A nanobody against a greasy strand edged with charge

A flat protein surface that is part hydrophobic and part charged gives a binder two jobs at once. It must cover the greasy patches with side chains that fit them, and it must avoid burying a charge or a polar group that has no partner. The target here poses that problem. It is the small ribosomal subunit protein bS6 from Candidatus Roizmanbacteria, and the binder is a nanobody, a single antibody domain of 119 residues. Every structure and every verdict below comes from computation; nobody has measured binding for any of these designs.

Target sequence: MTQTNLDAYEIVFITKDKDSKALETMTDLISEFGGKIEKKDSWGVKKFYFPIKKEIQGAYFNCFFSLQKSNLKALTKKLDYSENLLRFLLLKVNK

Starting nanobody sequence: QVQLQESGGGLVQAGGSLRLSCAASGITIESRYVAWYRQTPGKQRERIAIIFYGAPAGYVDSVKGRFTISRDDAKNTMYLQMNSLIPEDTAVYYCNLAESAGLSGPQFWGRGTQVTVSS

Computed backbone of the complex, before any changes:
């Protein structure tokens, strides 16, 4: 079985839902597109300096994963339409 | 052309402090995401601190309470204050500037500054 080219990615994101369910929702989504979770962290709930999408606070998460480059656009479109995400930054990790 | 230039690295004894600076030219840091990463040999770069627009900075657990990321938009410079340094903090530190949203938007990296913490 030939392993295809998987690229490494990192996403840091803030959600309005404050519990660990938000992290599981993200990791499930990544897995739905064929991604493999390498590391995940919760950075806690923090109060904003100004309201973001009418929220005064949000939960911070960080996740490292691998994914085929061909699936990245589809994943990104799902993230762009998520109402639970207040902020996110998805970057390719260079080795 | 865009350049990010780190400074302030060096050799420091455990328990000491350093302040890293990252000056940007050819691009403004205002309204962009700013972050610091570090890398030890043989490992992937690790994002250790990030500032989102409008929100407090996020930190990995290993630096929380010891490191502080900040930005000075007027000087177009971001900073990393590192206190209570331990040998495990030894790494090359990189500043990173990214667009406020979306994947694969422009991102920029400094060339890195070495921090070495001796016991």
């Amino acid at each position: 079985m030939t392993q295809t080219n998987l690229d490494a990615y990192e996403i840091v994101f803030i959600t309005k839902d404050k519990d660990s369910k938000a992290l599981e929702t993200m990791t499930d989504l990544i897995s739905e597109f064929g991604g493999k979770i390498e590391k995940k962290d919760s950075w806690g709930v923090k109060k904003f300096y100004f309201p973001i999408k009418k929220e005064i606070q949000g939960a911070y998460f960080n996740c490292f994963f691998s994914l085929q480059k061909s699936n990245l656009k589809a994943l990104t479109k799902k993230l762009d339409y998520s109402e639970n995400l207040l902020r996110f930054l998805l970057l390719k990790v260079n080795k | 052309q865009v350049q990010l230039q780190e400074s302030g690295g060096g050799l420091v004894q455990a328990g000491g402090s350093l302040r890293l600076s990252c000056a940007a030219s050819g691009i403004t840091i205002e309204s962009r995401y700013v972050a610091w990463y570090r890398q030890t040999p043989g490992k992937q770069r690790e994002r250790i601190a990030i500032i989102f627009y409008g929100a407090p900075a996020g930190y990995v657990d290993s630096v929380k309470g010891r490191f502080t990321i900040s930005r000075d938009d007027a000087k177009n410079t971001m900073y990393l204050q590192m206190n209570s340094l331990i040998p495990e903090d030894t790494a090359v530190y990189y500043c990173n500037l990214a667009e406020s949203a979306g994947l694969s938007g422009p991102q920029f990296w400094g060339r890195g500054t070495q921090v070495t913490v001796s016991s």

Residues are numbered sequentially along each chain as shown, not by an antibody scheme. The target's site is mostly β-strand. Val12, Ile14, Phe48, Ile52, Leu89, Leu90 and Leu91 supply hydrophobic surface, Lys46, Lys47, Arg87 and Lys92 supply positive charge, and Glu10 is an acid. In the starting nanobody, framework Arg47 forms a salt bridge with target Glu10. CDR2 lies over the Val12, Phe48 and Arg87 region, while CDR3 reaches Leu72, Thr76 and the strand from Leu89 to Leu91. This nanobody is the first template, and each mutant is compared with the template current at that point.

The first mutant is Phe52Met/Gly54Asn, both in CDR2. Phe52 packs against target Val12, Ile14, Tyr60, Arg87 and Phe88, and Gly54 makes a backbone-to-backbone hydrogen bond with target Tyr49. The pair is predicted to be damaging, so the template stands. The model cannot place either new side chain reliably, so the contacts offer no explanation and the two mutations share the result.

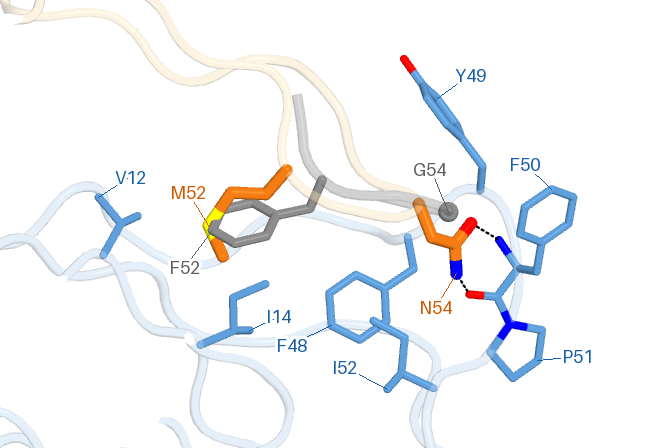
Close-up of Phe52Met/Gly54Asn near target Val12, Ile14, Phe48 and Tyr49, with the old side chains gray, the new ones orange and the target's residues blue. In every panel, a dashed line is a polar contact in that particular model; some don't hold up in repeat predictions, and the text doesn't count them.

Next comes Ala55Lys/Ser104Phe. Ala55, in CDR2, packs on target Phe48; Ser104, in CDR3, lies at the edge of target Leu90. This mutant is predicted to be strongly damaging, and the template is kept. Its pose is uncertain. Lysine would bring a positive charge next to hydrophobic Phe48, which may be part of the trouble, but Phe104 could equally be at fault.

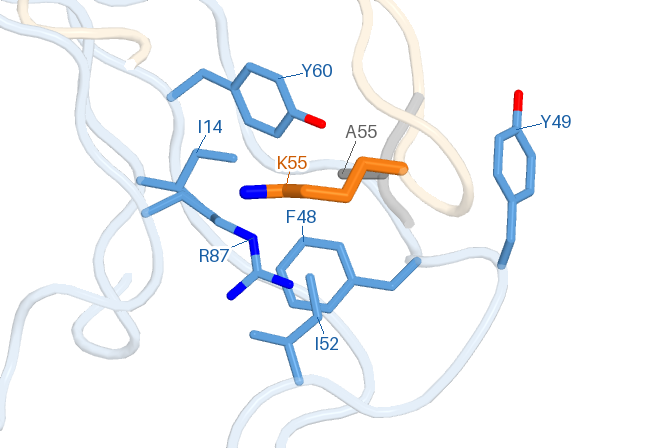
Close-up of Ala55Lys, laid onto the earlier design's pose, with target Phe48, Tyr49, Ile52 and Arg87.

Asn96Arg/Ser104Pro changes two CDR3 residues. Asn96 makes slight contact with target Leu91, and Ser104 does the same with Leu90. Together the mutations are predicted to be damaging, and the template does not change. No dependable contacts emerge for either one. Proline is rigid and may not suit the loop at 104, though the pair cannot show which mutation matters.

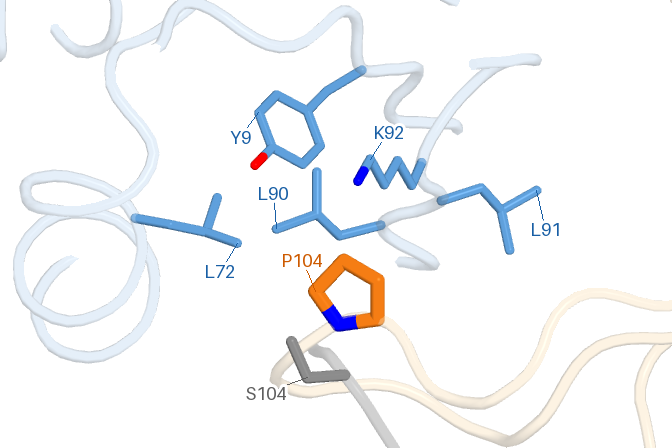
Close-up of Ser104Pro with target Tyr9, Leu72, Leu90 and Leu91.

Gly54Tyr/Tyr59Trp returns to CDR2. Gly54 still holds its backbone hydrogen bond to target Tyr49, and Tyr59 sits at the margin of target Trp43. The prediction is again damaging, and the template remains. The modelled position of both new side chains is unreliable. Tyr54 puts bulk where glycine has no side chain at all, a possible cause, but Trp59 changes at the same time.

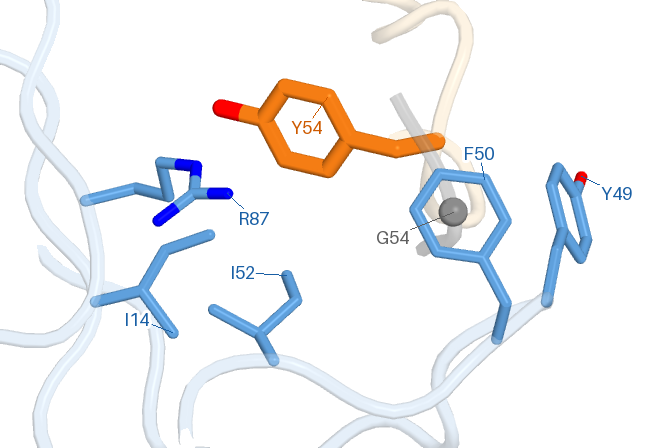
Close-up of Gly54Tyr with target Ile14, Tyr49, Ile52 and Arg87.

The Ala55Phe/Gly102Glu mutant pairs a CDR2 mutation with one in CDR3. Ala55 packs on target Phe48, while Gly102 has light contact with Phe88 and Leu90. The pair is predicted to be advantageous and becomes the new template. Phe55 now packs on target Ile14, Phe48, Ile52, Leu86 and Arg87, whereas Glu102 only grazes Leu90. Elsewhere, the side chains of binder Lys64 and Gln107 gain hydrogen bonds to the backbone of target Trp43 and Lys92, while Gly54 loses its bond to Tyr49. The larger hydrophobic surface of Phe55 is a likely contributor, although nothing here separates it from Glu102.

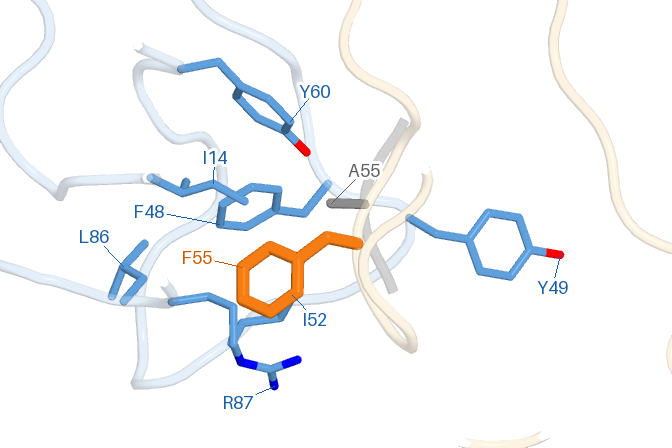
Close-up of Ala55Phe with target Ile14, Phe48, Ile52, Leu86 and Arg87.

Gly58Tyr is a single mutation in CDR2, where Gly58 has only loose contact with target Trp43 and Tyr60. It is predicted to be strongly damaging, and the template is retained. The new ring has no trustworthy position in the model. Since glycine has no side chain, the likely problem is that a large ring does not fit here.

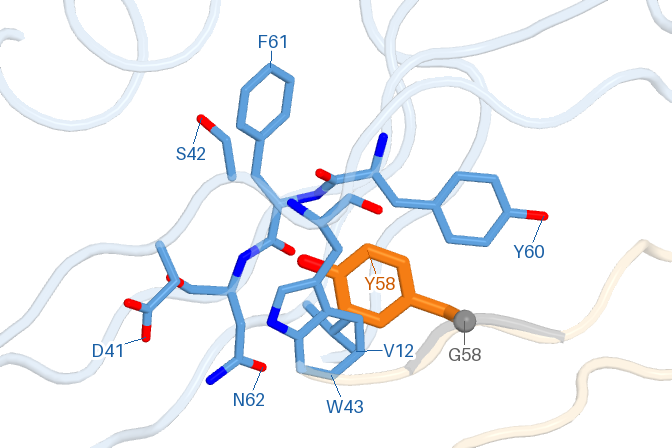
Close-up of Gly58Tyr, laid onto the earlier design's pose, with target Trp43, Tyr60 and Asn62.

Asn96Met/Leu103Ala works in CDR3. Asn96 lies near target Leu91, and Leu103 loosely borders Leu72, Lys73, Thr76 and Leu90. The mutant is predicted to be damaging and is not carried forward. Met96 remains at the edge of Leu91. Ala103 packs on target Tyr9, Leu90 and Leu91 and gains a backbone-to-backbone hydrogen bond with Leu90. These contacts look no poorer than before, so they do not explain the result.

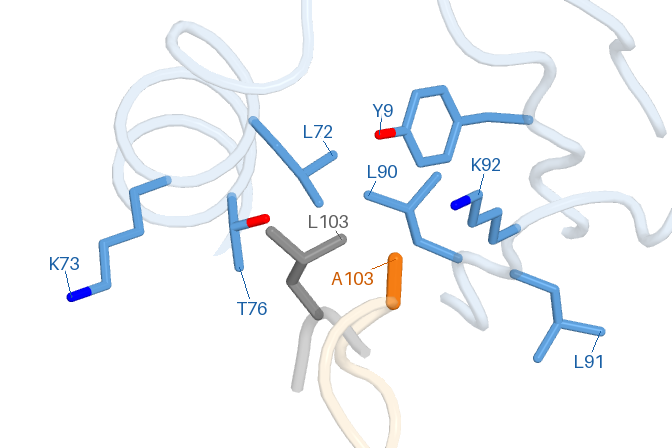
Close-up of Leu103Ala with target Tyr9, Leu72, Thr76, Leu90 and Leu91.

Tyr33Trp/Ala101Ile joins CDR1 to CDR3. Tyr33 packs on target Arg87 and Leu89, and its side chain hydrogen-bonds to the backbone of Phe88; Ala101 sits close to target Thr76. Computation rates the pair as strongly damaging, leaving the template in place. The new side chains cannot be located with confidence. Both are bulkier than the old ones, which may crowd the interface, but their effects cannot be told apart.

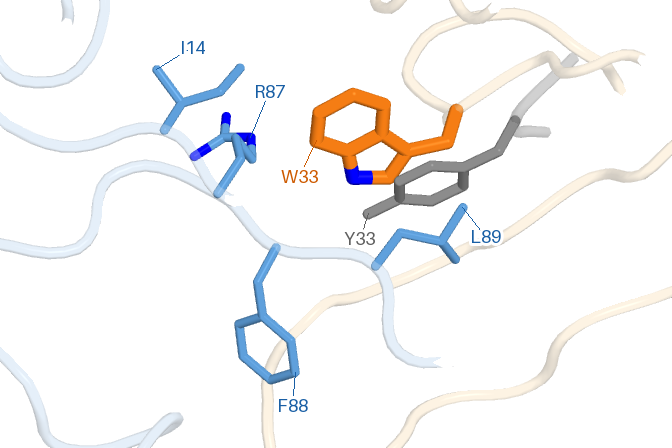
Close-up of Tyr33Trp with target Ile14, Arg87, Phe88 and Leu89.

In Phe52His/Leu103Ile, the CDR2 residue Phe52 starts out packed on target Val12, Ile14, Tyr60, Arg87 and Phe88, and Leu103 has loose contacts in CDR3. The mutant is predicted to be damaging, and the template holds. Ile103 packs on target Leu72 and Leu90, but His52 keeps just a marginal contact with Arg87. Binder Tyr53 also loses its backbone hydrogen bond to Arg87. Histidine is more polar than phenylalanine and probably suits the hydrophobic Val12 and Ile14 less well.

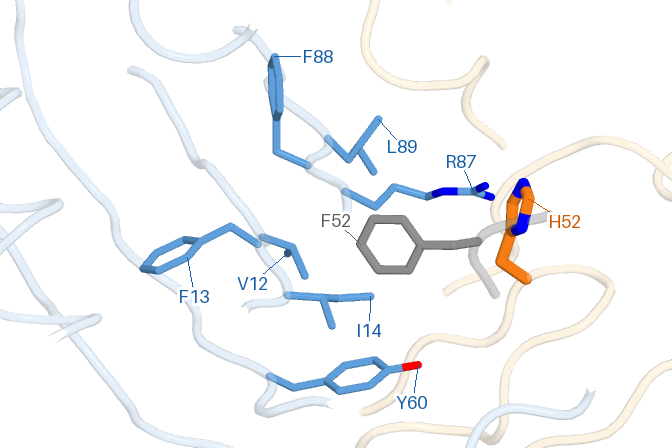
Close-up of Phe52His with target Val12, Ile14, Tyr60, Arg87 and Phe88.

Phe55Val/Leu103Ala makes two side chains smaller. Phe55 packs on target Ile14, Phe48, Ile52, Leu86 and Arg87, and Leu103 borders Leu72 and Leu90. This combination, too, is predicted to be damaging, so the template persists. Val55 keeps Ile14 and Phe48 and adds Tyr60, but loses Ile52, Leu86 and Arg87. Ala103 packs on Tyr9, Leu72, Leu90 and Leu91. The reduced cover at 55 may matter, with Ala103 as a second suspect.

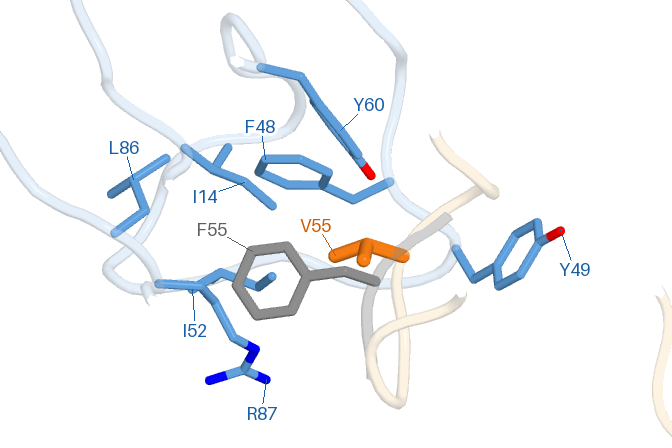
Close-up of Phe55Val with target Ile14, Phe48, Ile52, Leu86 and Arg87.

Phe52Leu tests position 52 alone. The template's Phe52 packs on target Val12, Ile14, Tyr60, Arg87 and Phe88. Leucine is predicted to be advantageous, and this mutant becomes the template. Leu52 still packs on Val12, Ile14 and Arg87, and it exchanges Tyr60 and Phe88 for Leu89. It stays hydrophobic, which fits these neighbors, but the contacts do not show why it should beat phenylalanine.

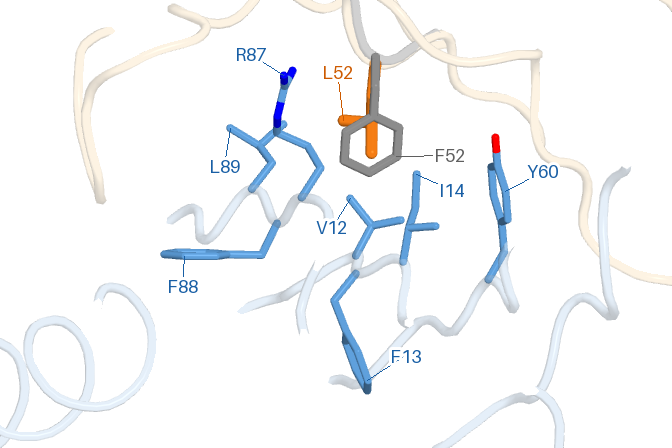
Close-up of Phe52Leu with target Val12, Ile14, Arg87 and Leu89.

Leu103Val/Ser104Leu alters neighbors in CDR3. Leu103 packs on target Thr76, and Ser104 makes a backbone-to-backbone hydrogen bond with Leu90. The pair is predicted to be advantageous and is carried forward. Val103 packs on Thr76 and Phe88. Leu104 keeps the backbone bond and now packs on Tyr9, Leu72, Leu91 and Lys92. The added hydrophobic surface at 104 is a reasonable explanation, though the two mutations were not separated.

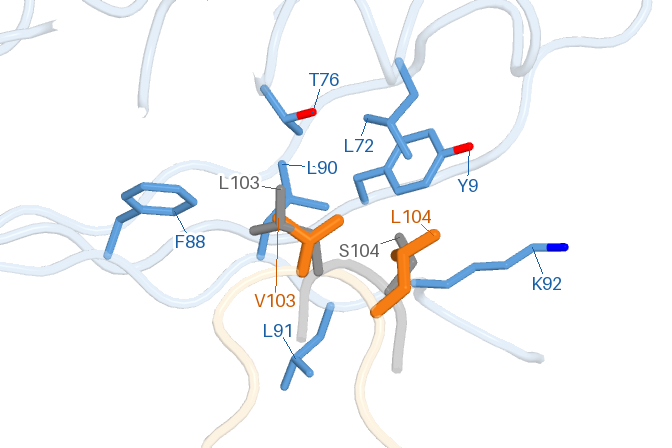
Close-up of Leu103Val/Ser104Leu with target Tyr9, Leu72, Thr76, Phe88 and Leu91.

Ala57Gly/Tyr59His lies at the edge of CDR2. Ala57 is near target Lys46 and Tyr60, and Tyr59 is near Trp43 and Lys46, all glancing contacts. The prediction is damaging, and the template stays put. Gly57 and His59 touch the same target residues as before, so the contacts give no reason.

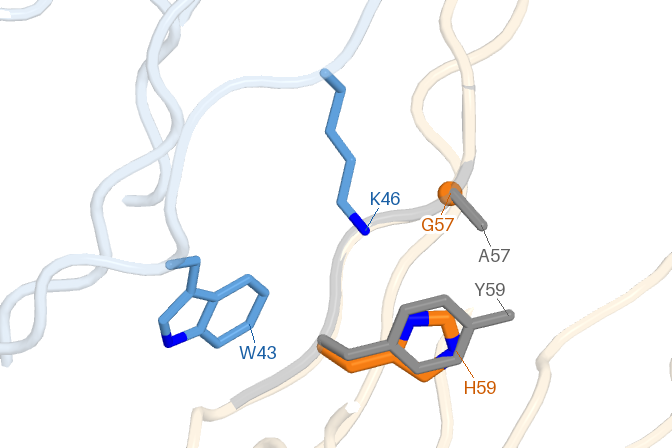
Close-up of Ala57Gly/Tyr59His with target Trp43 and Lys46.

Tyr33Thr/Ile50Thr places a small polar residue at two positions. Tyr33 hydrogen-bonds to target Arg87 and packs on Leu89; Ile50 packs on Val12 and Trp43. The mutant is predicted to be advantageous and serves as the next template. Thr33 keeps Leu89, and Thr50 keeps Trp43, while the other contacts are lost. Binder Glu102 also no longer sits close to target Asp80. Separating those like charges may help, but the contacts as a whole do not account for the gain.

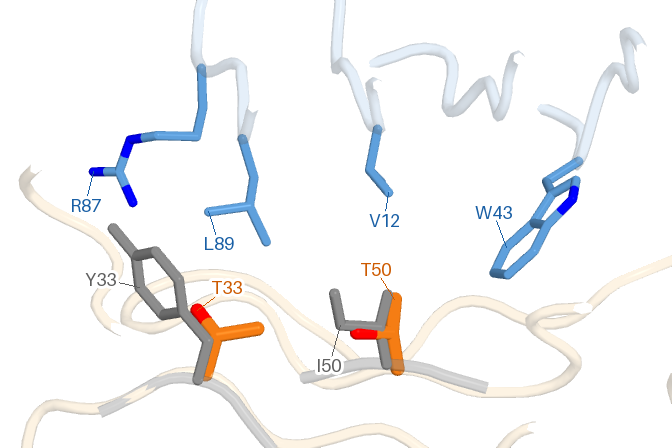
Close-up of Tyr33Thr/Ile50Thr with target Val12, Trp43, Arg87 and Leu89.

Phe55His is a lone mutation at 55, where Phe55 packs on target Ile14, Phe48, Ile52, Leu86 and Arg87. It is predicted to be damaging, and the template is unchanged. His55 hydrogen-bonds to Tyr60 and Arg87 and packs on Ile14 and Tyr60, but gives up Phe48, Ile52 and Leu86. The likely reason is that a smaller, more polar ring covers this hydrophobic patch less well.

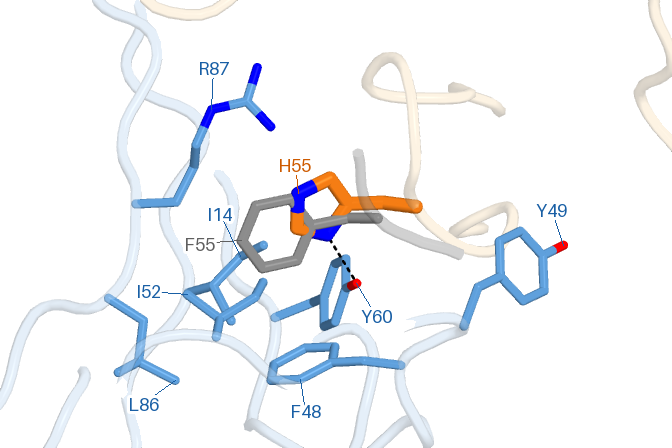
Close-up of Phe55His with target Ile14, Phe48, Tyr60, Leu86 and Arg87.

Phe55Tyr visits the same position and the same five target contacts. This mutation is predicted to be tolerated, with no clear change, and the template keeps Phe55. Tyr55 preserves all five packing contacts, and its side chain adds a hydrogen bond to the backbone of Leu86. Glu102, however, returns to the vicinity of target Asp80, and Leu104 stops packing on Leu90. Keeping the aromatic ring probably explains why little is lost.

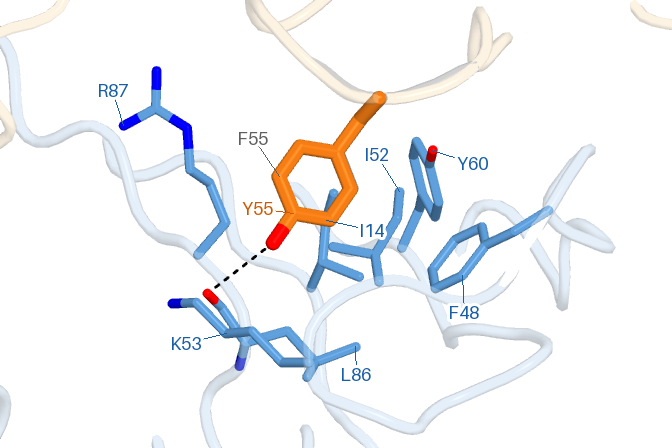
Close-up of Phe55Tyr with target Ile14, Phe48, Ile52, Leu86 and Arg87.

Tyr53Leu, also in CDR2, replaces a residue whose recorded contact is a hydrogen bond from its backbone to target Arg87. It is likewise predicted to be tolerated, about level with the template, which is not replaced. Leu53 makes the same backbone bond. That fits a contact that does not depend on the side chain.

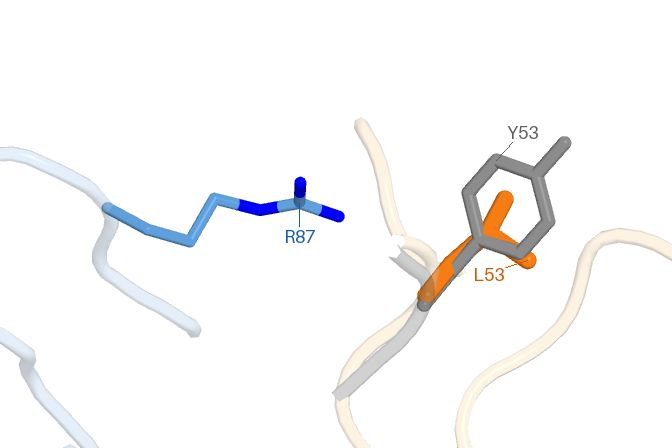
Close-up of Tyr53Leu with target Arg87.

The best design is therefore the Tyr33Thr/Ile50Thr mutant, which also carries Phe52Leu, Ala55Phe, Gly102Glu, Leu103Val and Ser104Leu. It is predicted to be far better than the starting nanobody, and its interface is modelled with confidence.

Final nanobody sequence: QVQLQESGGGLVQAGGSLRLSCAASGITIESRTVAWYRQTPGKQRERIATILYGFPAGYVDSVKGRFTISRDDAKNTMYLQMNSLIPEDTAVYYCNLAESAEVLGPQFWGRGTQVTVSS

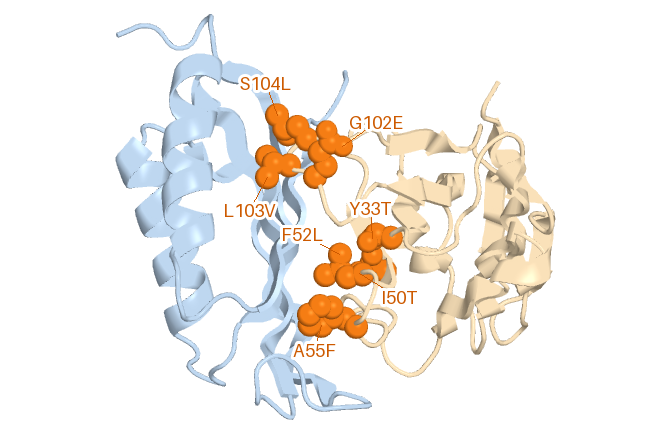
The whole final complex, with the target pale blue, the nanobody pale orange and the side chains that differ from the start shown as orange spheres.

What, then, does this target want from a binder? The predictions favor a hydrophobic center in CDR2. Position 55 is best filled by a large aromatic side chain over target Ile14, Phe48, Ile52 and Leu86: phenylalanine and tyrosine score alike, and histidine alone is worse. At 52, leucine suits Val12, Ile14 and Leu89 better than phenylalanine does, while the histidine and methionine mutants fared worse in pairs.

In CDR3, leucine at 104 reaches target Tyr9, Leu72, Leu90 and Leu91, and valine at 103 covers Thr76, Phe88 and Leu90. They were accepted together, so their shares are unknown. Being hydrophobic may not be enough at 104, since the mutant with phenylalanine there did badly, though alongside Lys55. Threonine is acceptable at 33 and 50, again as a pair. Framework Arg47 keeps its salt bridge with target Glu10 and was never varied.

The clearest thing to avoid is tyrosine in place of Gly58. Replacing Gly54 also looks risky, as do changes at Asn96 and Tyr59, but each of those was tested only alongside another mutation. Position 53 is more forgiving: its backbone makes the contact, and leucine does as well as tyrosine.